Q: The target is aspartate 1-decarboxylase: MLMNMLRSLLKSKIHRATVTGGDVNYIGSITIDKKLMDLVDLWSGEEVLVVDNTNGERLVTYAIEGEENSGVIFMNGAAAHKIKKGDSITIIAFAQSETRIKSKVILVGKDNKFVNFLGE

The starting binder is this nanobody: QVQLVETGGGLVQAGGSLRLSCATSGFDLENYINGWYRQAPGKERELVASIDLFDSTKYADSVKGRFTISRDNAKNTISLEMNSLKPDDTAVYYCNIRPYTRGAPSNWGQGTQVTVSS

Predicted complex (target, then binder):
């Protein structure tokens, strides 16, 4: 008898975005350009792992929507102590699933503009 | 504590110039869209000029080529240089600092009156 197993699988990834700012006094979250969120199927309130490629820090927070096509990636609250303006980061979300899912992964470039989808 | 205080308004003849200044405190201007809005009597408040986190500027069509927005991050100041003023530019001018988070409220100054006479 096979038992169903829920796995935490990669669902969404924004690769090598540049942090545009932060403020420790805001409620903890990460503000992300809505265009980028839509491209990777990331919803407001969704849990994300943020990995700082510049300094090696990583943390868990939740995403909130930023102005569409603004290029904003803004660290709100305590995360701003660890992840600074100008850092290169990767933003990752997972989904619980009993079967394989197709992830959406993007690379961003200058000013956090979409470049292309990546295979993961 | 967040404050926005506009100065530089006044009465000027058509064709003249004014420089508006917005002194800000309590935040880092680079984290926001910074802008100038205006409201004439009986009209809705309208965007005049803005500068974004990448220093890209936008202008209302009615002021392009005549107005210049600038930001001095070291002095926490947003400025609007207004040249070739027309009577239609008569309005209360407001400094605005808007977060990039959708749905978050803007921060407004109290406004400064600009009156352009014929």
């Amino acid at each position: 008898m096979l038992m169903n197993m829920l796995r935490s699988l990669l669902k969404s990834k924004i690769h090598r975005a540049t942090v545009t700012g932060g403020d420790v006094n805001y409620i903890g979250s990460i503000t992300i350009d809505k265009k980028l969120m839509d491209l990777v199927d990331l919803w407001s309130g969704e849990e994300v792992l943020v990995v700082d490629n510049t300094n090696g820090e990583r943390l868990v927070t939740y995403a909130i929507e930023g102005e569409e096509n603004s290029g904003v990636i803004f660290m709100n609250g305590a995360a701003a102590h660890k992840i600074k303006k100008g850092d290169s980061i990767t933003i990752i979300a997972f989904a619980q699933s009993e079967t394989r899912i197709k992830s959406k992964v993007i690379l961003v470039g200058k000013d956090n503009k979409f470049v292309n989808f990546l295979g993961e | 504590q967040v404050q926005l205080v506009e100065t530089g308004g006044g009465l000027v003849q058509a064709g003249g110039s004014l420089r508006l200044s917005c002194a800000t405190s309590g935040f880092d201007l680079e984290n926001y869209i910074n802008g100038w809005y205006r409201q004439a009597p009986g009209k809705e408040r309208e965007l005049v000029a803005s500068i974004d986190l990448f220093d890209s500027t936008k202008y209302a069509d009615s002021v392009k080529g005549r107005f210049t927005i600038s930001r001095d991050n070291a002095k926490n100041t947003i400025s609007l240089e207004m040249n070739s003023l027309k009577p239609d530019d008569t309005a209360v001018y407001y400094c605005n600092i808007r977060p990039y988070t959708r749905g978050a409220p803007s921060n407004w100054g109290q406004g400064t009156q600009v009156t352009v006479s014929s």

A: All structures and effects on binding discussed here are computed by a model, not measured.

Q: With residues numbered sequentially along each chain, the first round puts lysine in place of Glu30 and asparagine in place of Tyr32, both in the binder's CDR1. What happens?

A: The variant is far less likely to bind, by the model. In the starting design, Glu30 forms a salt bridge with the target's Lys85, and Tyr32 hydrogen-bonds to the target's Tyr26. With both changed, the model cannot place the binder reliably, and the blame cannot be assigned to either. The starting design remains the reference, the best so far.

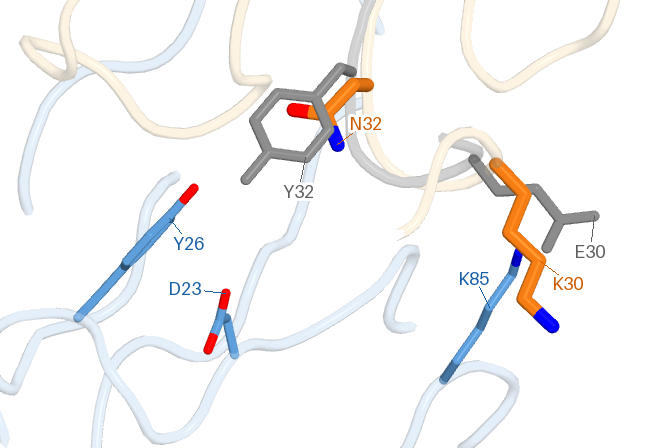
Lysine in place of Glu30 and asparagine in place of Tyr32, overlaid on the reference pose near target Asp23, Tyr26 and Lys85, with old side chains gray, new ones orange and target residues blue. The close-ups each come from a single predicted structure, whose polar contacts are dashed; only those that persist from model to model count as bonds in the text.

Q: What about aspartate in place of Arg102, in CDR3?

A: It is predicted to bind much worse. Arg102 lies against the target's Lys34 and Glu65 through Glu67, making a salt bridge and a backbone hydrogen bond with Glu65. The variant has no dependable pose, probably because a short, negative side chain suits this acidic stretch poorly.

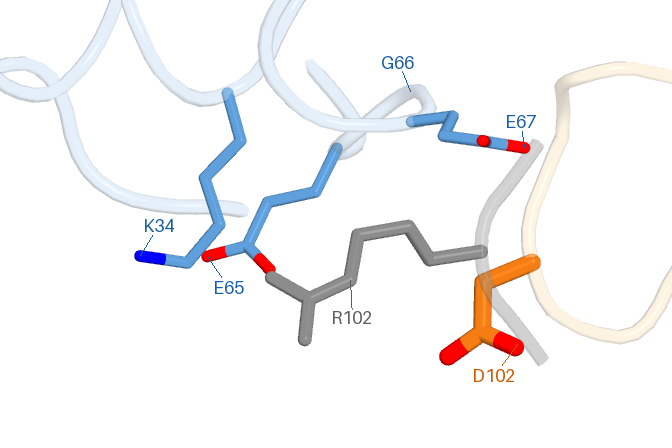
Aspartate in place of Arg102, with target Lys34, Glu65, Gly66 and Glu67.

Q: And aspartate in place of Glu30, together with glycine in place of Ser106 in CDR3?

A: The prediction is about level. The shorter acid still pairs with the target's Lys85, and position 106 has no consistent contact either way. Neither mutation is kept.

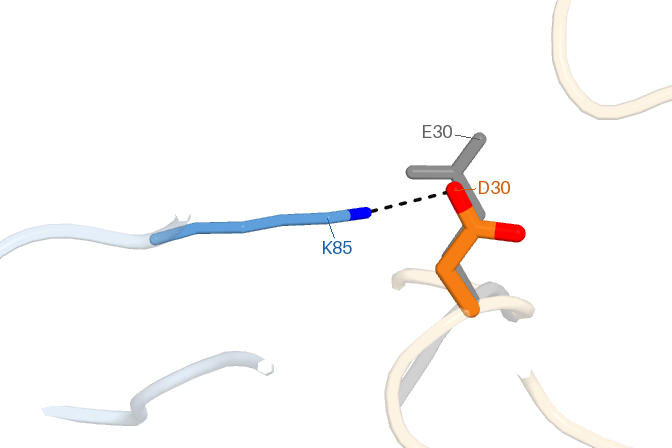
Aspartate in place of Glu30, with target Lys85.

Q: What does lysine in place of Ser56, in CDR2, do?

A: It is predicted to strengthen binding. Serine has no stable partner on the target, whereas the longer, positive lysine reaches the target's Asp111. That new salt bridge plausibly explains the gain, and this variant becomes the reference.

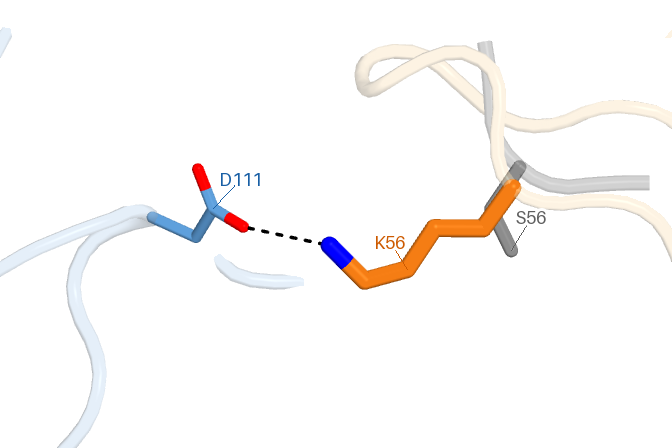
Lysine in place of Ser56, with target Asp111.

Q: On that background, how does aspartate in place of Glu30 fare alone?

A: It comes out about even and is not retained. Either acid forms the salt bridge to the target's Lys85, so length seems to matter little here.

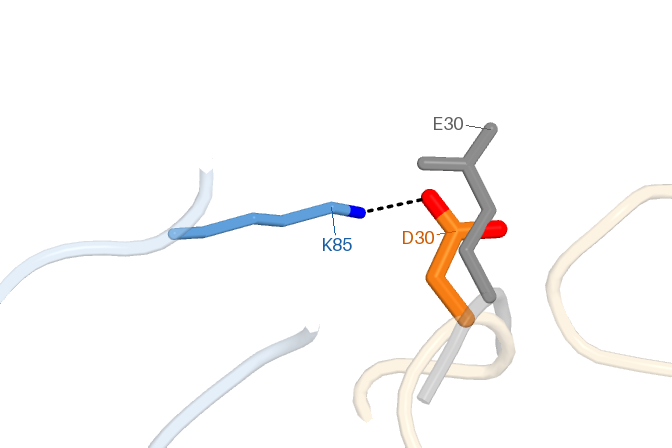
Aspartate in place of Glu30, beside target Lys85.

Q: The next round has leucine in place of both Glu30 and CDR3's Arg98. What is the result?

A: The modelled interface deteriorates sharply, leaving no trustworthy pose. Uncharged leucines can make neither Glu30's salt bridge to the target's Lys85 nor Arg98's to the target's Glu67. This round alone cannot tell which mutation matters more.

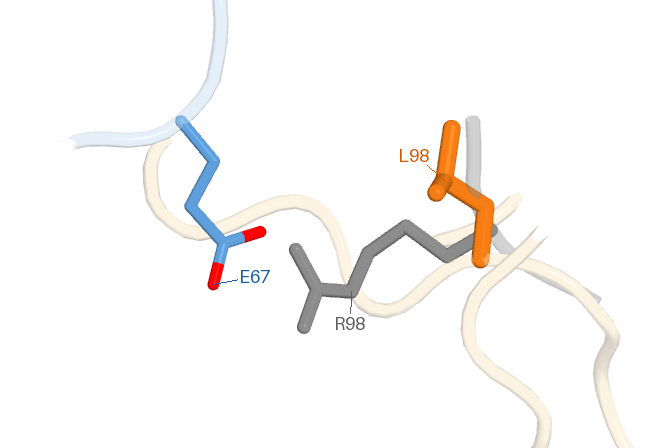
Leucine in place of Arg98, overlaid on the reference pose near target Glu67.

Q: What about aspartate in place of Leu53, in CDR2?

A: That falls far behind in the prediction. Leu53 rests against the target's Thr20, and with aspartate the model finds no convincing arrangement. A likely reason is that a charged group, which prefers water, is a poor substitute for nonpolar packing.

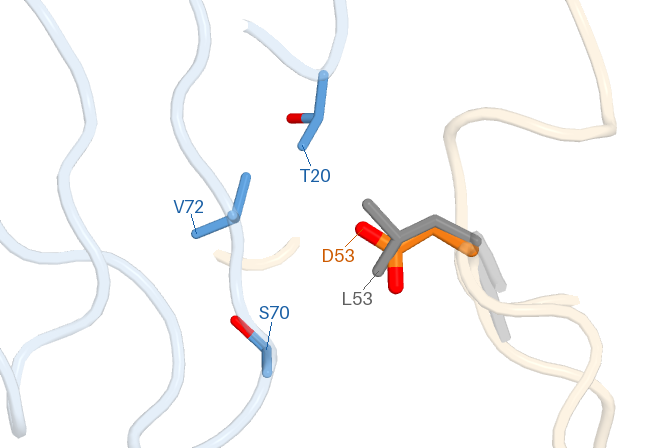
Aspartate in place of Leu53, overlaid on the reference pose near target Thr20, Ser70 and Val72.

Q: And isoleucine in place of Thr101, in CDR3?

A: Predicted binding hardly moves. Threonine hydrogen-bonds to the target's Thr31 and touches its Ile64. Isoleucine, similarly branched but lacking the hydroxyl, keeps only the Ile64 contact, so the hydrogen bond appears dispensable. The reference stands.

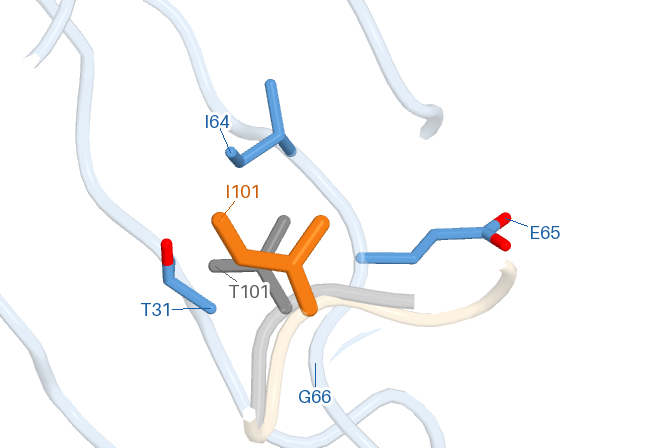
Isoleucine in place of Thr101, with target Thr31, Ile64, Glu65 and Gly66.

Q: How does glycine in place of Ser106 do by itself?

A: It is about as likely to bind, by the model, and is not carried forward. Neither residue steadily engages the target, so there is no contact to lose.

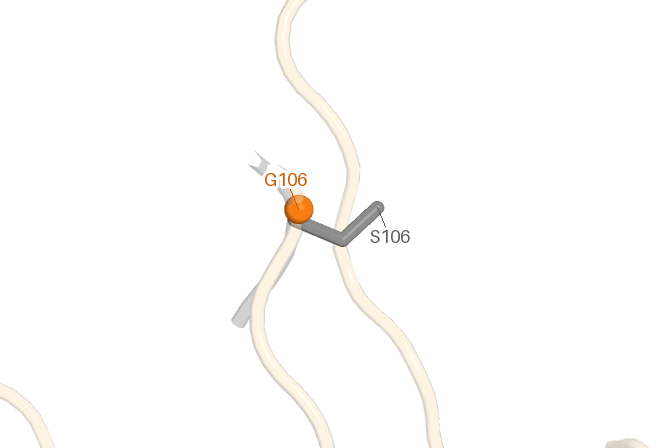
Glycine in place of Ser106, with no target residue near enough to draw.

Q: What happens with arginine in place of Glu30?

A: The prediction is essentially unchanged, despite the reversed charge. The salt bridge to the target's Lys85 gives way to a glancing contact, suggesting that it contributes little. This casts suspicion on the loss of Tyr32 in the first round, though arginine is not lysine and the inference is indirect. Glu30 stays.

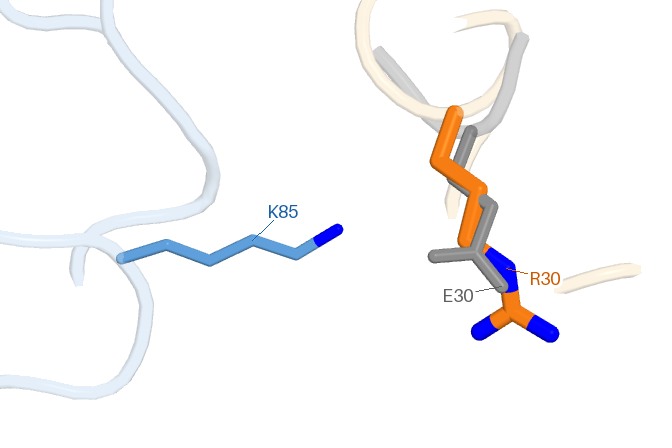
Arginine in place of Glu30, with target Lys85.

Q: And glutamate in place of Arg98?

A: This is predicted to weaken binding. The salt bridge to the target's Glu67 disappears, and the glutamate finds no lasting contact, as might be expected when one acid faces another.

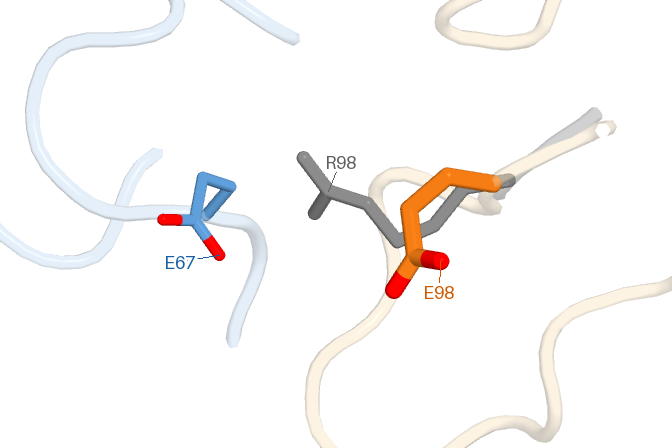
Glutamate in place of Arg98, with target Glu67.

Q: What does leucine in place of Lys56 do?

A: The design becomes far less likely to bind, by the model, and has no reliable pose. Leucine cannot form the salt bridge to the target's Asp111. Yet serine lacks it too and still gives a defined interface, so a hydrophobic side chain may carry its own penalty at this polar spot.

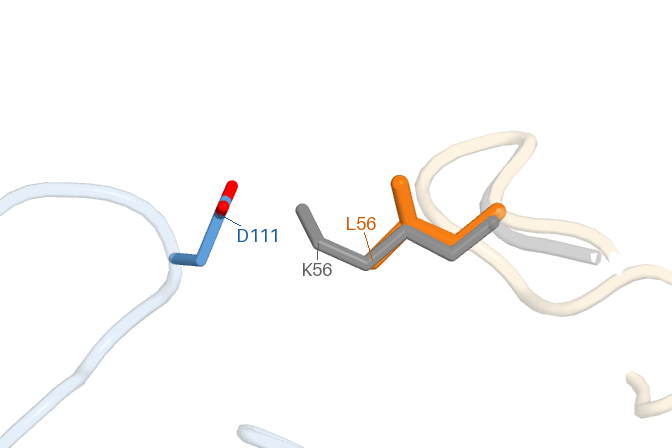
Leucine in place of Lys56, with target Asp111.

Q: How about tryptophan in place of Phe54, in CDR2?

A: The two come out roughly tied in the prediction. Phenylalanine sits against the target's Gly71 and Asp111. Tryptophan keeps both, reaches the target's Thr20 and hydrogen-bonds to the backbone of its Ser70. The extra contacts bring no evident benefit, so Phe54 remains.

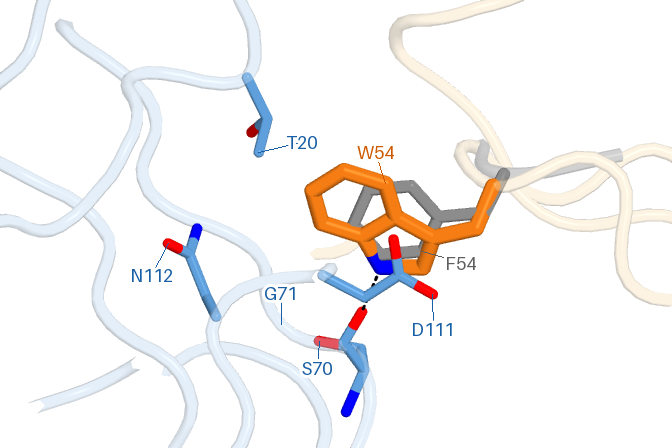
Tryptophan in place of Phe54, with target Thr20, Ser70, Gly71, Asp111 and Asn112.

Q: What about leucine in place of Arg98 on its own?

A: It is predicted to bind far worse, with no credible pose and no charge to pair with the target's Glu67. This mutation is enough to account for the earlier double-leucine result. The contacts do not explain why leucine does more harm than glutamate.

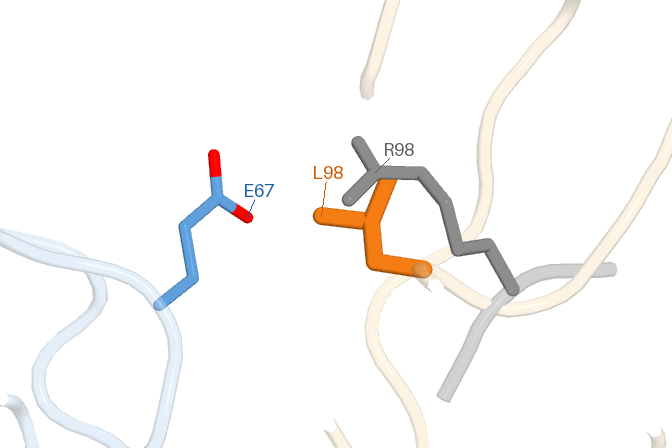
Leucine in place of Arg98, with target Glu67.

Q: What comes of combining aspartate in place of Glu30 with isoleucine in place of Thr101?

A: The modelled interface holds about steady, as with each alone. Asp30 keeps the bridge to the target's Lys85, while Ile101 retains the target's Ile64 and loses the bond to its Thr31. The reference is unchanged.

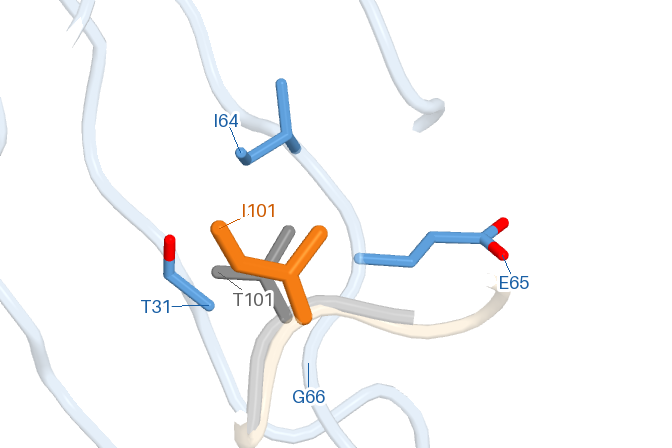
Isoleucine in place of Thr101, near target Thr31, Ile64, Glu65 and Gly66.

Q: And glutamine in place of Asn31 in CDR1, with arginine in place of Tyr100 in CDR3?

A: The pair comes out far behind in the prediction. In the reference, Asn31 leans on the target's Phe74, while Tyr100 lies against the target's Ser70 and Val72 and makes a backbone hydrogen bond with its Glu67. The variant cannot be positioned with confidence. Losing the aromatic ring could be responsible, but neither mutation is tested separately.

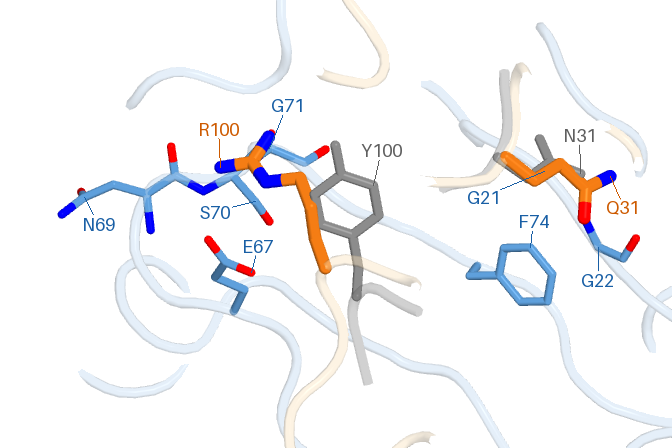
Glutamine in place of Asn31 and arginine in place of Tyr100, overlaid on the reference pose near target residues including Glu67, Ser70 and Phe74.

Q: What about glycine in place of Asp52, in CDR2, with isoleucine in place of Thr101?

A: The modelled interface improves, and both mutations enter the reference. Ile101 gives up the hydrogen bond to the target's Thr31 but now touches its Tyr26 as well as Ile64, and the binder's Ile33 gains a contact with the target's Glu67. Position 52 has no steady contact before or after. Since Ile101 alone is neutral, the gain seems to need Gly52, by itself or in combination. Removing that side chain may let the loops settle differently.

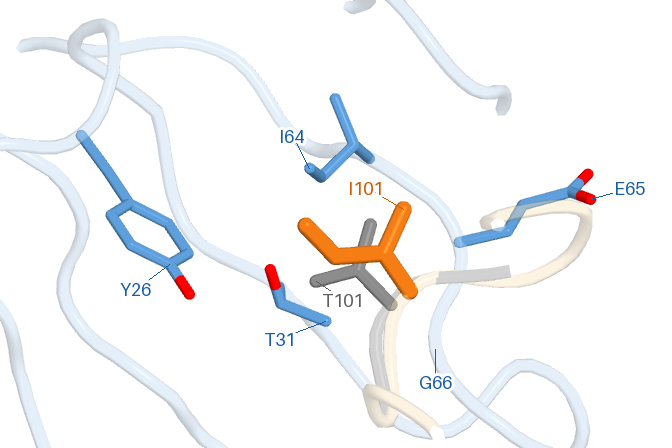
Isoleucine in place of Thr101, with target Tyr26, Thr31, Ile64, Glu65 and Gly66.

Q: How does aspartate in place of Glu30 fare in this setting?

A: It is predicted to bind about equally well and is not kept. The salt bridge to the target's Lys85 persists, while the binder's Tyr100 stops packing against the target's Glu67 at no apparent cost.

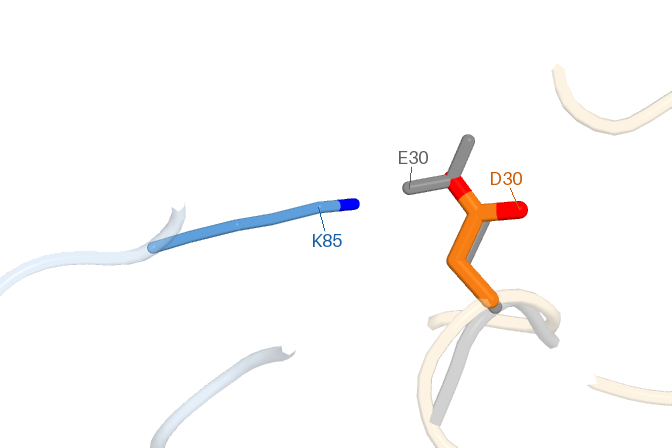
Aspartate in place of Glu30, next to target Lys85.

Q: Where does that leave the design?

A: The best overall has glycine in place of Asp52, lysine in place of Ser56 and isoleucine in place of Thr101. It is predicted to bind better than the start, with a confidently modelled interface. Its sequence is: QVQLVETGGGLVQAGGSLRLSCATSGFDLENYINGWYRQAPGKERELVASIGLFDKTKYADSVKGRFTISRDNAKNTISLEMNSLKPDDTAVYYCNIRPYIRGAPSNWGQGTQVTVSS

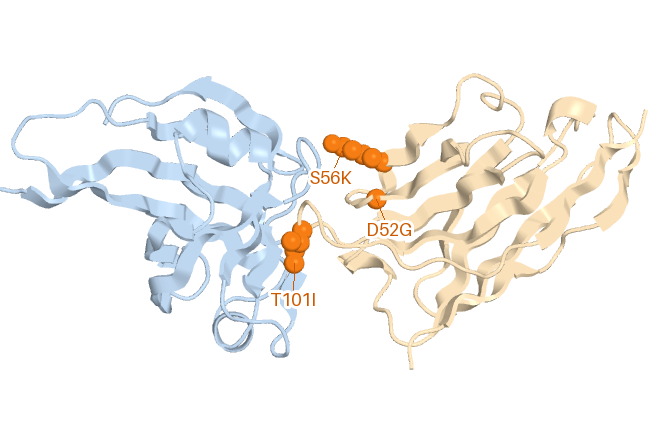
The whole final complex, with the target pale blue, the binder pale orange and side chains that differ from the start as orange spheres.

Q: What does this target want from a binder?

A: The predictions favor positive side chains facing the target's acidic stretch: Arg98 for its Glu67 and Arg102 for its Glu65. They also favor nonpolar Leu53 against the target's Thr20 and Val72, and accept either phenylalanine or tryptophan at binder position 54. The binder's Asn31, Tyr32 and Tyr100 look worth keeping, though the evidence comes only from paired mutations.

Glycine at 52 together with isoleucine at 101 is favored, as is lysine at 56. That lysine's role is uncertain, because in the final model it sits near the target's like-charged Lys113 and no longer shows the Asp111 bridge.

Binder position 30 tolerates aspartate or arginine, and 106 tolerates glycine. What the predictions disfavor is an acid at 53, 98 or 102, or leucine at 56 or 98.